The target is a siderophore-related non-ribosomal peptide synthase from Paraburkholderia, possibly a single domain of it.

Target sequence: MNGEVTELRDHAFARAAEANAHKDAESTELSAAIRCEAATRARVAISHQRLLRQRALVHGLAVGGVDQSFARHCLQGLEDSFHALSLIWEMRLHKLDALLDSEAR

Starting binder sequence: MKKKIRKKLKRLIEQEYDDIIEELVESRKNGNDPYSIDSLAGVLLLEALEVIQELKKNPSPESEEYIERLKKFLKSL

Predicted complex (target, then binder):
């Protein structure tokens, strides 16, 4: 009994959600692009901070005459990750800009 | 980097399974120290795996270059 009422309510809710999803998909595509750009921007910023810290660590080890080979290896990985994240962020910015231009029309 | 974390990283690189990536993300939510050298390596692995998966969704010569560079980095950890 409760499962039948819930199932009927779920089907009606699913149909209404499907109609709202079409209307909301157009504005939700923009909202998702805004959130996706912001999340990626935050990841780029965090990656940049890690990169700066790692550069400082490598420099400090070099000045102190301490073996820096592992820290320098991690630095190379951080640089590649930062560049790849930056590429992803640029793609997401481009998508967001295209959606904003489309909305303005 | 701790031996246990290195073995898990190596297995994840070899398997490239989304389920294993999600398990590592969930493990990190449970309180790894992000400032330790072992924690940094775990964060770099997870980030690199996520970035590789995202780059695979948008194939290009540039995307493939970074996929290969990140894979080489992860294998050398």
């Amino acid at each position: 009994m409760n499962g039948e009422v819930t199932e009927l309510r779920d089907h009606a809710f699913a149909r209404a959600a499907e109609a709202n999803a079409h209307k909301d998909a157009e504005s939700t595509e923009l909202s998702a692009a805004i959130r996706c750009e912001a999340a990626t921007r935050a990841r780029v910023a965090i990656s940049h901070q890690r990169l700066l810290r790692q550069r400082a660590l490598v420099h400090g080890l070099a000045v102190g005459g301490v073996d820096q080979s592992f820290a320098r290896h991690c630095l190379q990985g951080l640089e590649d990750s930062f560049h790849a994240l930056s590429l992803i962020w640029e793609m997401r910015l481009h998508k967001l800009d295209a959606l904003l231009d489309s909305e303005a029309r | 980097m701790k031996k246990k974390i290195r073995k898990k990283l190596k297995r994840l690189i070899e398997q490239e399974y989304d389920d294993i990536i999600e398990e590592l993300v969930e493990s990190r939510k449970n309180g790894n120290d992000p400032y330790s050298i072992d924690s940094l390596a775990g964060v770099l692995l997870l980030e690199a795996l996520e970035v590789i998966q995202e780059l695979k969704k948008n194939p290009s010569p540039e995307s493939e270059e970074y996929i290969e560079r990140l894979k080489k980095f992860l294998k050398s950890l």

All structures and outcomes described here are computed, and none has been measured.

## Mutant 1: N58R and Y66F

The replacements N58R and Y66F alter a loop and helix 3 of the starting binder, the first parent. Its placement on the target is uncertain, so neither old residue has assignable contacts. Predicted affinity decreases. The mutant also lacks a reliable binding mode, which leaves the loss unexplained, and the parent is retained.

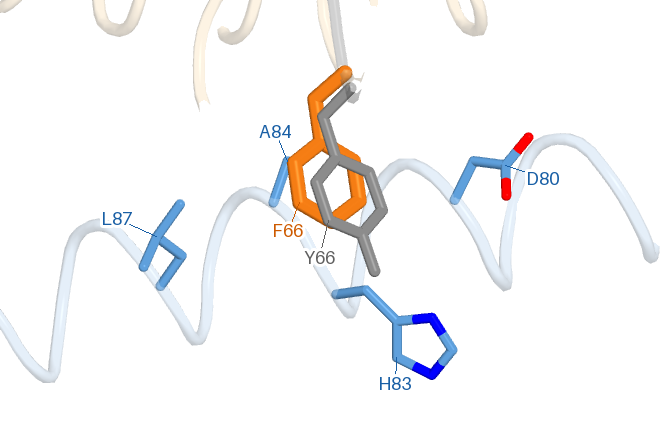
Y66F near target Asp80, His83, Ala84 and Leu87, with the old side chain in gray, the new one in orange and target residues in blue. Only one of the repeated predictions is pictured each time, with dashes for its possible hydrogen bonds; some don't hold up in repeat predictions, and the text doesn't count them.

## Mutant 2: L9I

L9I exchanges Leu9 in binder helix 1, whose contacts are likewise unknown, for its β-branched isomer. The mutant is level with the parent by the score and is not kept. Its position on the target remains unresolved.

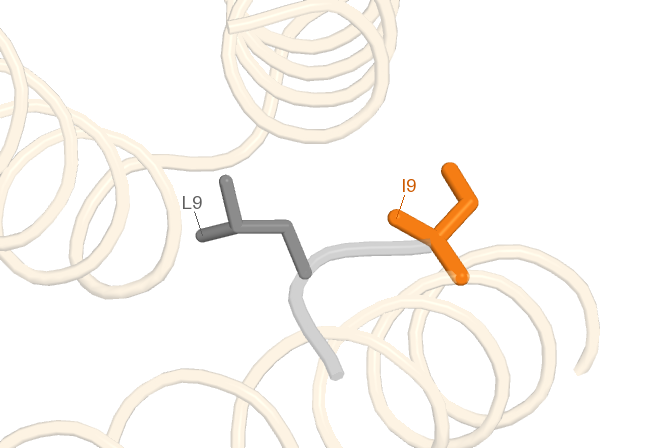
L9I, with the old binder laid onto the new pose and no target residue near enough to draw.

## Mutant 3: F73R and L77D

F73R in helix 3 and L77D at the binder's C-terminus put charges in place of two hydrophobic residues with no established contacts. The pair is expected to reduce affinity and is discarded. No dependable pose emerges, so the loss of nonpolar surface is only a tentative explanation.

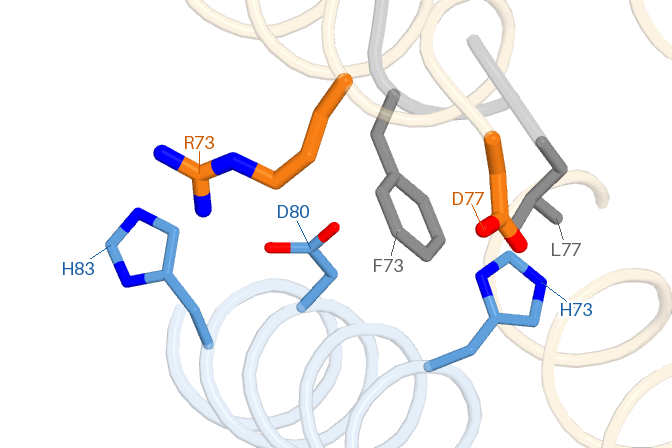
F73R and L77D near target His73, Asp80 and His83, with the old binder laid onto the new pose.

## Mutant 4: V51I and L77F

V51I adds a carbon in helix 2, and L77F makes the terminal residue aromatic. Neither old residue can be placed against the target. Predicted affinity increases sharply, and this mutant becomes the parent.

A defined complex now appears, with binder Ile51 against target Ser81 and Leu85, and binder Phe77 against target Phe70. The larger hydrophobic side chains probably anchor the binder at two well-separated points, although their contributions cannot be told apart.

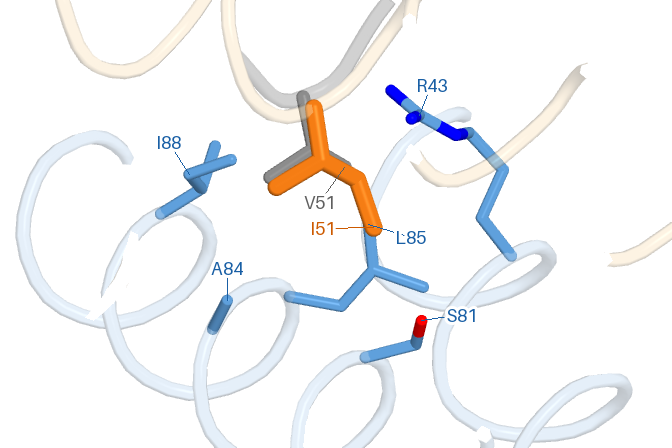
V51I among target Arg43, Ser81, Ala84, Leu85 and Ile88.

## Mutant 5: R6K

R6K conserves the positive charge of binder Arg6, a helix 1 residue with no persistent target contact. Predicted affinity is essentially unchanged, and the parent stands. Lys6 also stays clear of the target, consistent with a position outside the interface.

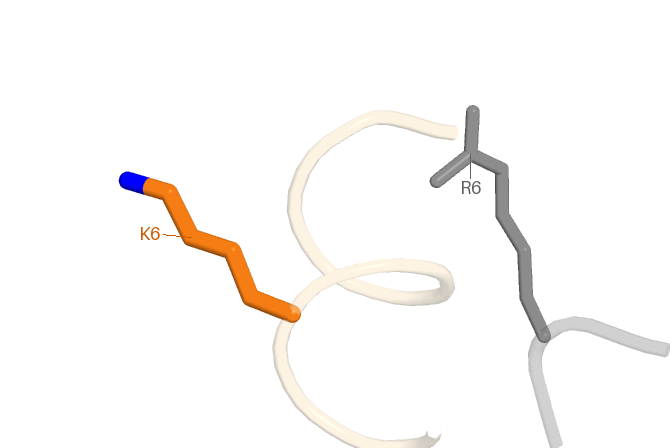
R6K, with the old binder laid onto the new pose and no target residue in range.

## Mutant 6: L40M and F77V

L40M alters a helix 2 leucine that grazes target Arg50, Gln54 and Leu78, while F77V removes the ring resting on target Phe70. Together they are predicted to destabilize the complex and are not adopted.

Binder Met40 only brushes target Gln54, and Val77 only brushes target His73. Valine may be too short to cover the patch around Phe70, but the thinner contact at position 40 could also contribute.

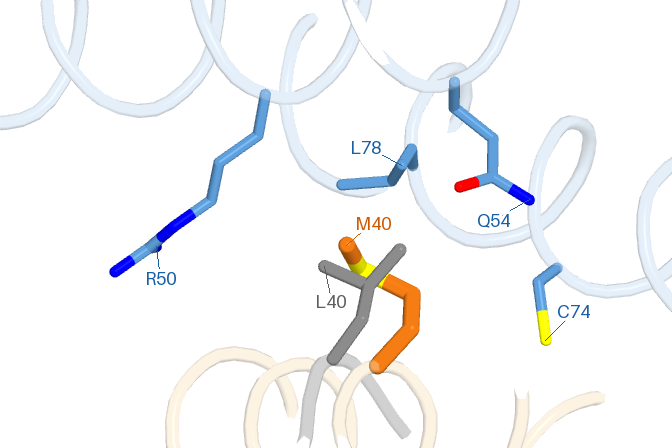
L40M near target Arg50, Gln54, Cys74 and Leu78.

## Mutant 7: L24F and L70F

L24F and L70F enlarge two binder leucines. Leu24 in helix 1 has no lasting target contact, whereas Leu70 in helix 3 lies against target Asp80. The mutant is markedly inferior by the score and is dropped.

Binder Phe24 remains off the interface, while binder Phe70 meets target Asp80, Ser81 and Ala84, and the pose shifts. Binder Tyr35 and Leu40 gain packing on target Leu57 and Cys74, respectively. However, binder Glu54 loses its salt bridge to target Arg43, and binder Arg69 its packing on Asp80. The ring at position 70 may force a poorer fit, or the ring at 24 may disturb the binder's fold.

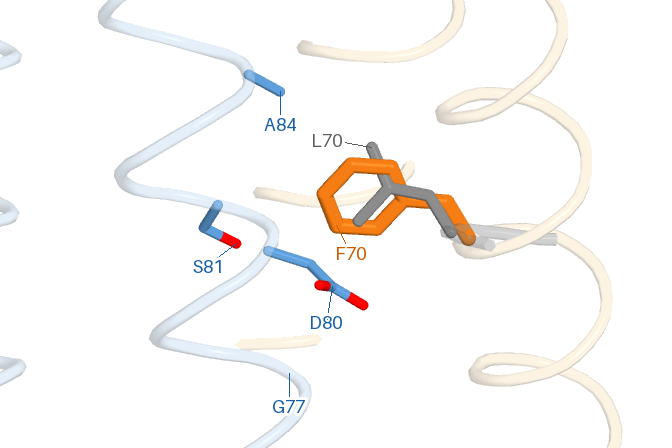
L70F beside target Gly77, Asp80, Ser81 and Ala84.

## Mutant 8: L24I and L70R

L24I and L70R revisit the same leucines, the first away from the target and the second against target Asp80. Predicted affinity decreases steeply, so both leucines stay.

The binder no longer has a credible pose. Although arginine could in principle pair with Asp80, position 70 may need a compact nonpolar side chain. An effect of the replacement at position 24 again cannot be excluded.

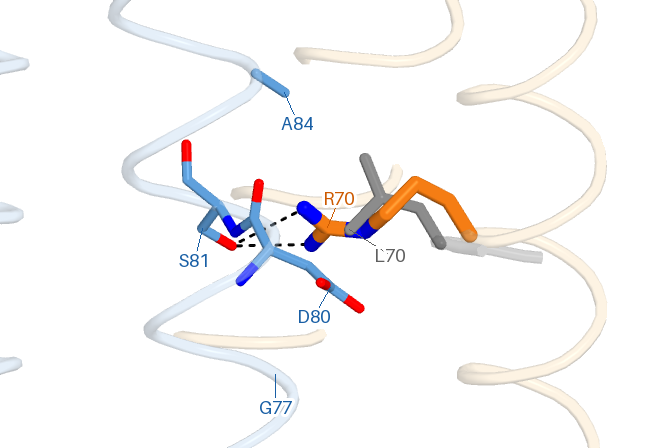
L70R beside target Gly77, Asp80, Ser81 and Ala84.

## Mutant 9: Y35Q and L55V

Y35Q replaces a binder loop tyrosine that lies on target Arg53, and L55V shortens a helix 2 leucine in contact with target Ile88. The combination is expected to reduce affinity greatly and is rejected.

The binding mode becomes uncertain. Valine has less reach and a lower helix propensity than leucine, so weaker packing on Ile88 is a plausible cause, though glutamine may share responsibility.

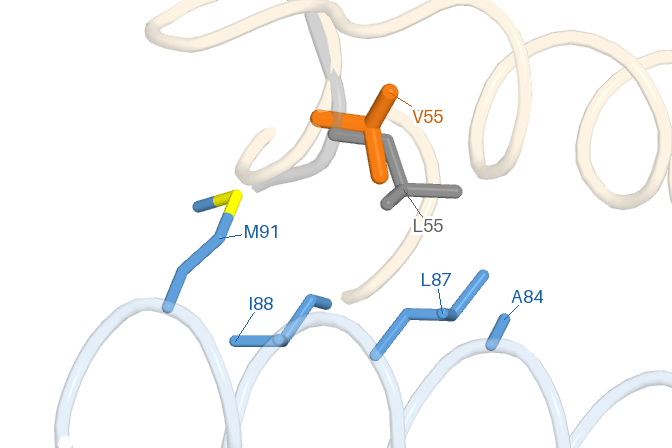
L55V near target Ala84, Leu87, Ile88 and Met91.

## Mutant 10: Y35H

Y35H alone gives a smaller, more polar ring to the binder residue touching target Arg53. The score does not distinguish the mutant from the parent, which is retained. His35 makes no consistent target contact, so the Arg53 interaction appears dispensable. This points toward L55V as the main liability in mutant 9, without proving it.

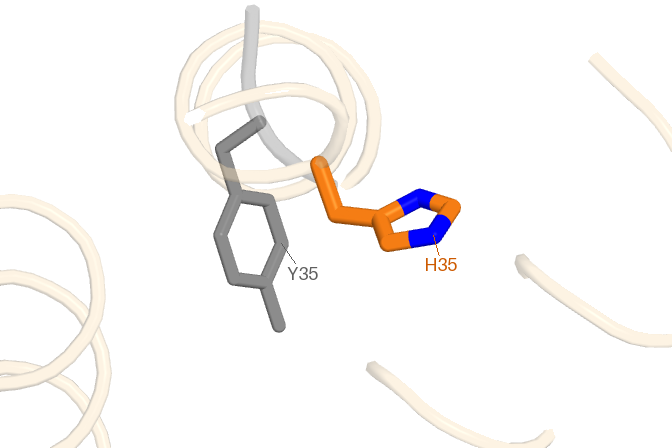
Y35H, with the old binder laid onto the new pose and no target residue close enough to show.

## Mutant 11: N58M

N58M replaces the polar binder loop residue that contacts target Met91. The replacement is predicted to stabilize the complex and is carried forward in a new parent.

The pose shifts, and binder Met58 packs against target Ile88, Met91 and Arg92. A flexible nonpolar chain probably suits this largely hydrophobic patch better than a short amide does. Arginine is also long, but its charge may have been a drawback in mutant 1, where Y66F confounds the comparison.

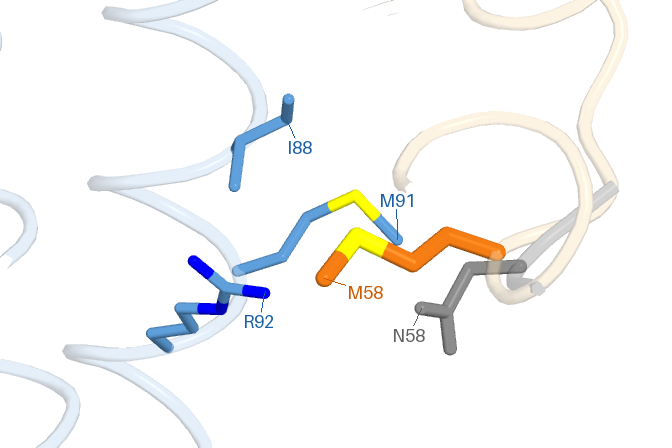
N58M against target Ile88, Met91 and Arg92.

## Mutant 12: A41G

A41G removes the methyl group of binder Ala41, which has no regular target contact from its place in helix 2. The replacement is expected to leave affinity much as it is, and it is not kept. Gly41 makes no lasting contact either, and the helix appears to tolerate the added flexibility.

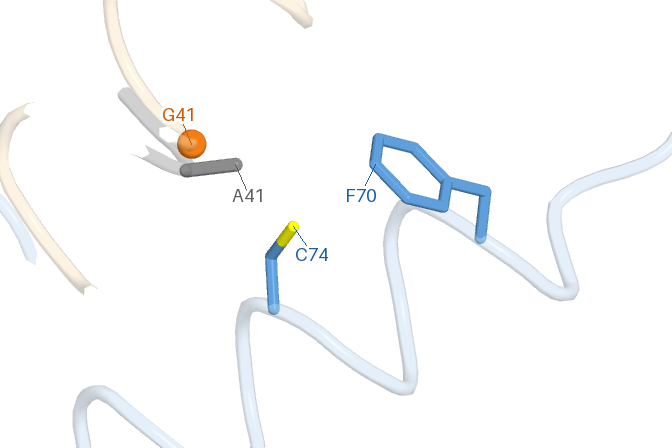
A41G near target Phe70 and Cys74.

## Mutant 13: I5L and Y66A

I5L changes a helix 1 residue away from the target, and Y66A truncates a helix 3 tyrosine lying on target His83 and Ala84. Predicted affinity holds steady, and the parent is unchanged.

Binder Leu5 stays off the interface, and Ala66 keeps only the Ala84 contact. Binder Glu47 switches its salt bridge from target Arg43 to Arg50, while binder Glu50 loses its bridge to Arg43. Neither the tyrosine ring nor this exact charge pairing seems essential.

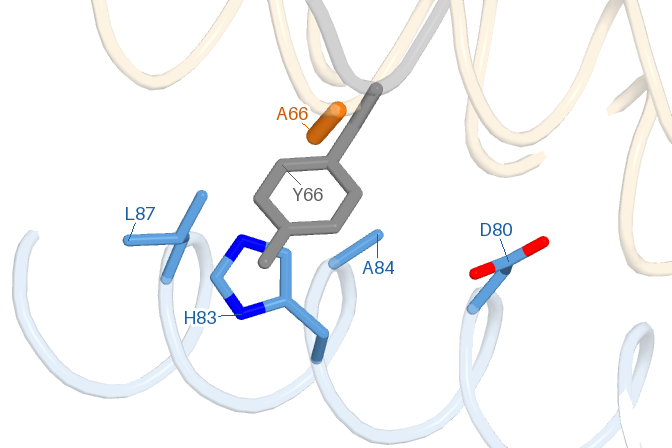
Y66A near target Asp80, His83, Ala84 and Leu87.

## Mutant 14: F77I

F77I replaces the binder's terminal ring, which in this parent covers target Phe70, His73 and Cys74. The mutant is comparable by the score, and phenylalanine stays. Ile77 touches the same residues only lightly. Close aromatic packing therefore seems unnecessary at this stage, and a sizeable aliphatic side chain may suffice.

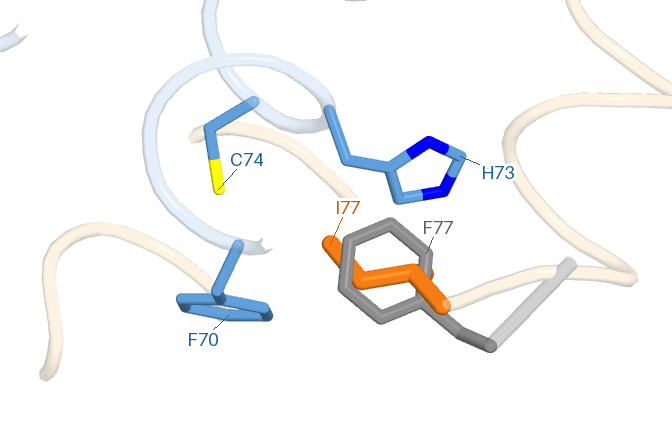
F77I beside target Phe70, His73 and Cys74.

## Mutant 15: D38P and E50V

D38P and E50V remove two acidic residues from binder helix 2. Asp38 has no stable target contact, whereas Glu50 forms a salt bridge with target Arg43. The pair is predicted to leave the stability of the complex about the same and is set aside.

Pro38 remains out of contact, and Val50 just reaches Arg43. The lost bridge may be redundant, because other binder glutamates lie near that arginine.

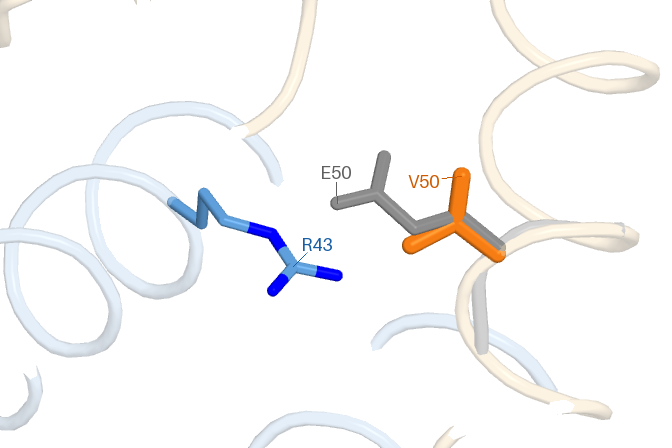
E50V next to target Arg43.

## Mutant 16: K8D

K8D reverses the charge of binder Lys8, a helix 1 residue that does not engage the target. No appreciable change in predicted affinity follows, and the parent is kept. Asp8 is equally detached, which probably explains the indifference to charge.

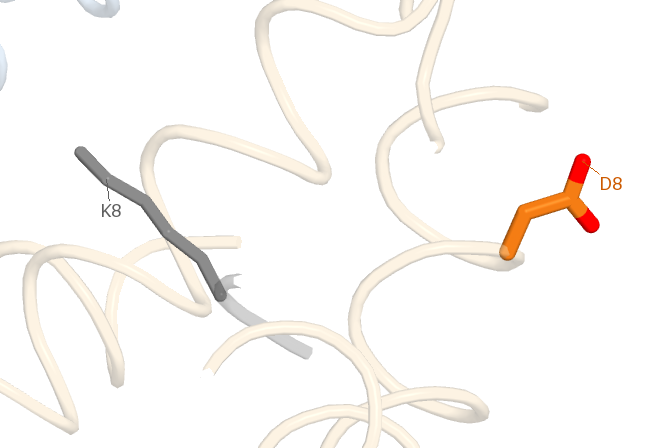
K8D, with the old binder laid onto the new pose and no target residue nearby to draw.

## Mutant 17: V25E and S76G

V25E adds a charge at a helix 1 position without sustained target contact. S76G removes a helix 3 serine that hydrogen-bonds to target His73. The pair is expected to enhance affinity, and both replacements are retained.

Binder Glu25 stays away from the target, and Gly76 only skims His73. Binder Phe73 gains a backbone hydrogen bond to that histidine, while binder Glu50 loses its bridge to target Arg43. Glycine may let the end of the helix settle against His73, but a benefit of Glu25 to the binder itself is also possible.

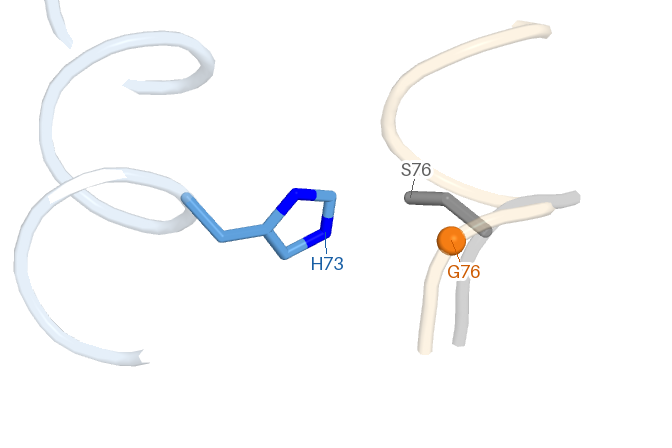
S76G next to target His73.

## Final design and interface preferences

Mutant 17 is the best design overall and is far superior to the starting binder by the score. It carries V25E, V51I, N58M, S76G and L77F, and its interface is predicted with confidence.

Final binder sequence: MKKKIRKKLKRLIEQEYDDIIEELEESRKNGNDPYSIDSLAGVLLLEALEIIQELKKMPSPESEEYIERLKKFLKGF

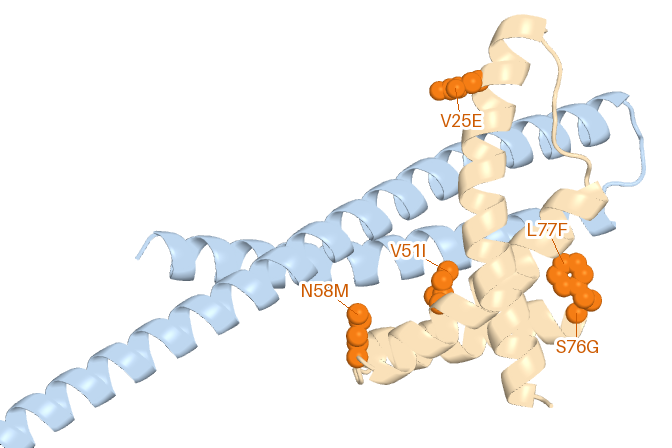
The final complex, with the target in pale blue, the binder in pale orange and side chains that differ from the start as orange spheres.

The predictions favor hydrophobic coverage along the target's helical face, supplied mainly by binder helices 2 and 3. At one end, binder Ile51 meets target Ser81 and Leu85, Leu55 meets Ile88, and Met58 meets Ile88 and Met91. A long nonpolar side chain at 58 is the only gain traced to a single replacement. At the other end, binder Ile37 and Phe77 cover target Phe70, while Leu40 and Leu44 cover Leu78. Position 77 accepts phenylalanine or isoleucine. Binder Phe73 lies over target His73 and Gly77, with a backbone hydrogen bond to the histidine. In between, leucine is preferred at binder position 70, against target Asp80 and Ser81.

Complementary charges accompany this packing. Binder Glu47 and Glu54 pair with target Arg43, Glu54 also pairs with Arg92, and binder Arg69 pairs with target Asp80. The side chains of binder Tyr35, Glu50 and Tyr66 appear optional, and positions 5, 6 and 8 tolerate the changes tried.

The predictions disfavor phenylalanine or arginine at binder position 70, valine at 55 or 77, and charged residues at 58, 73 or 77. Each was tested alongside another replacement, so these cautions are provisional.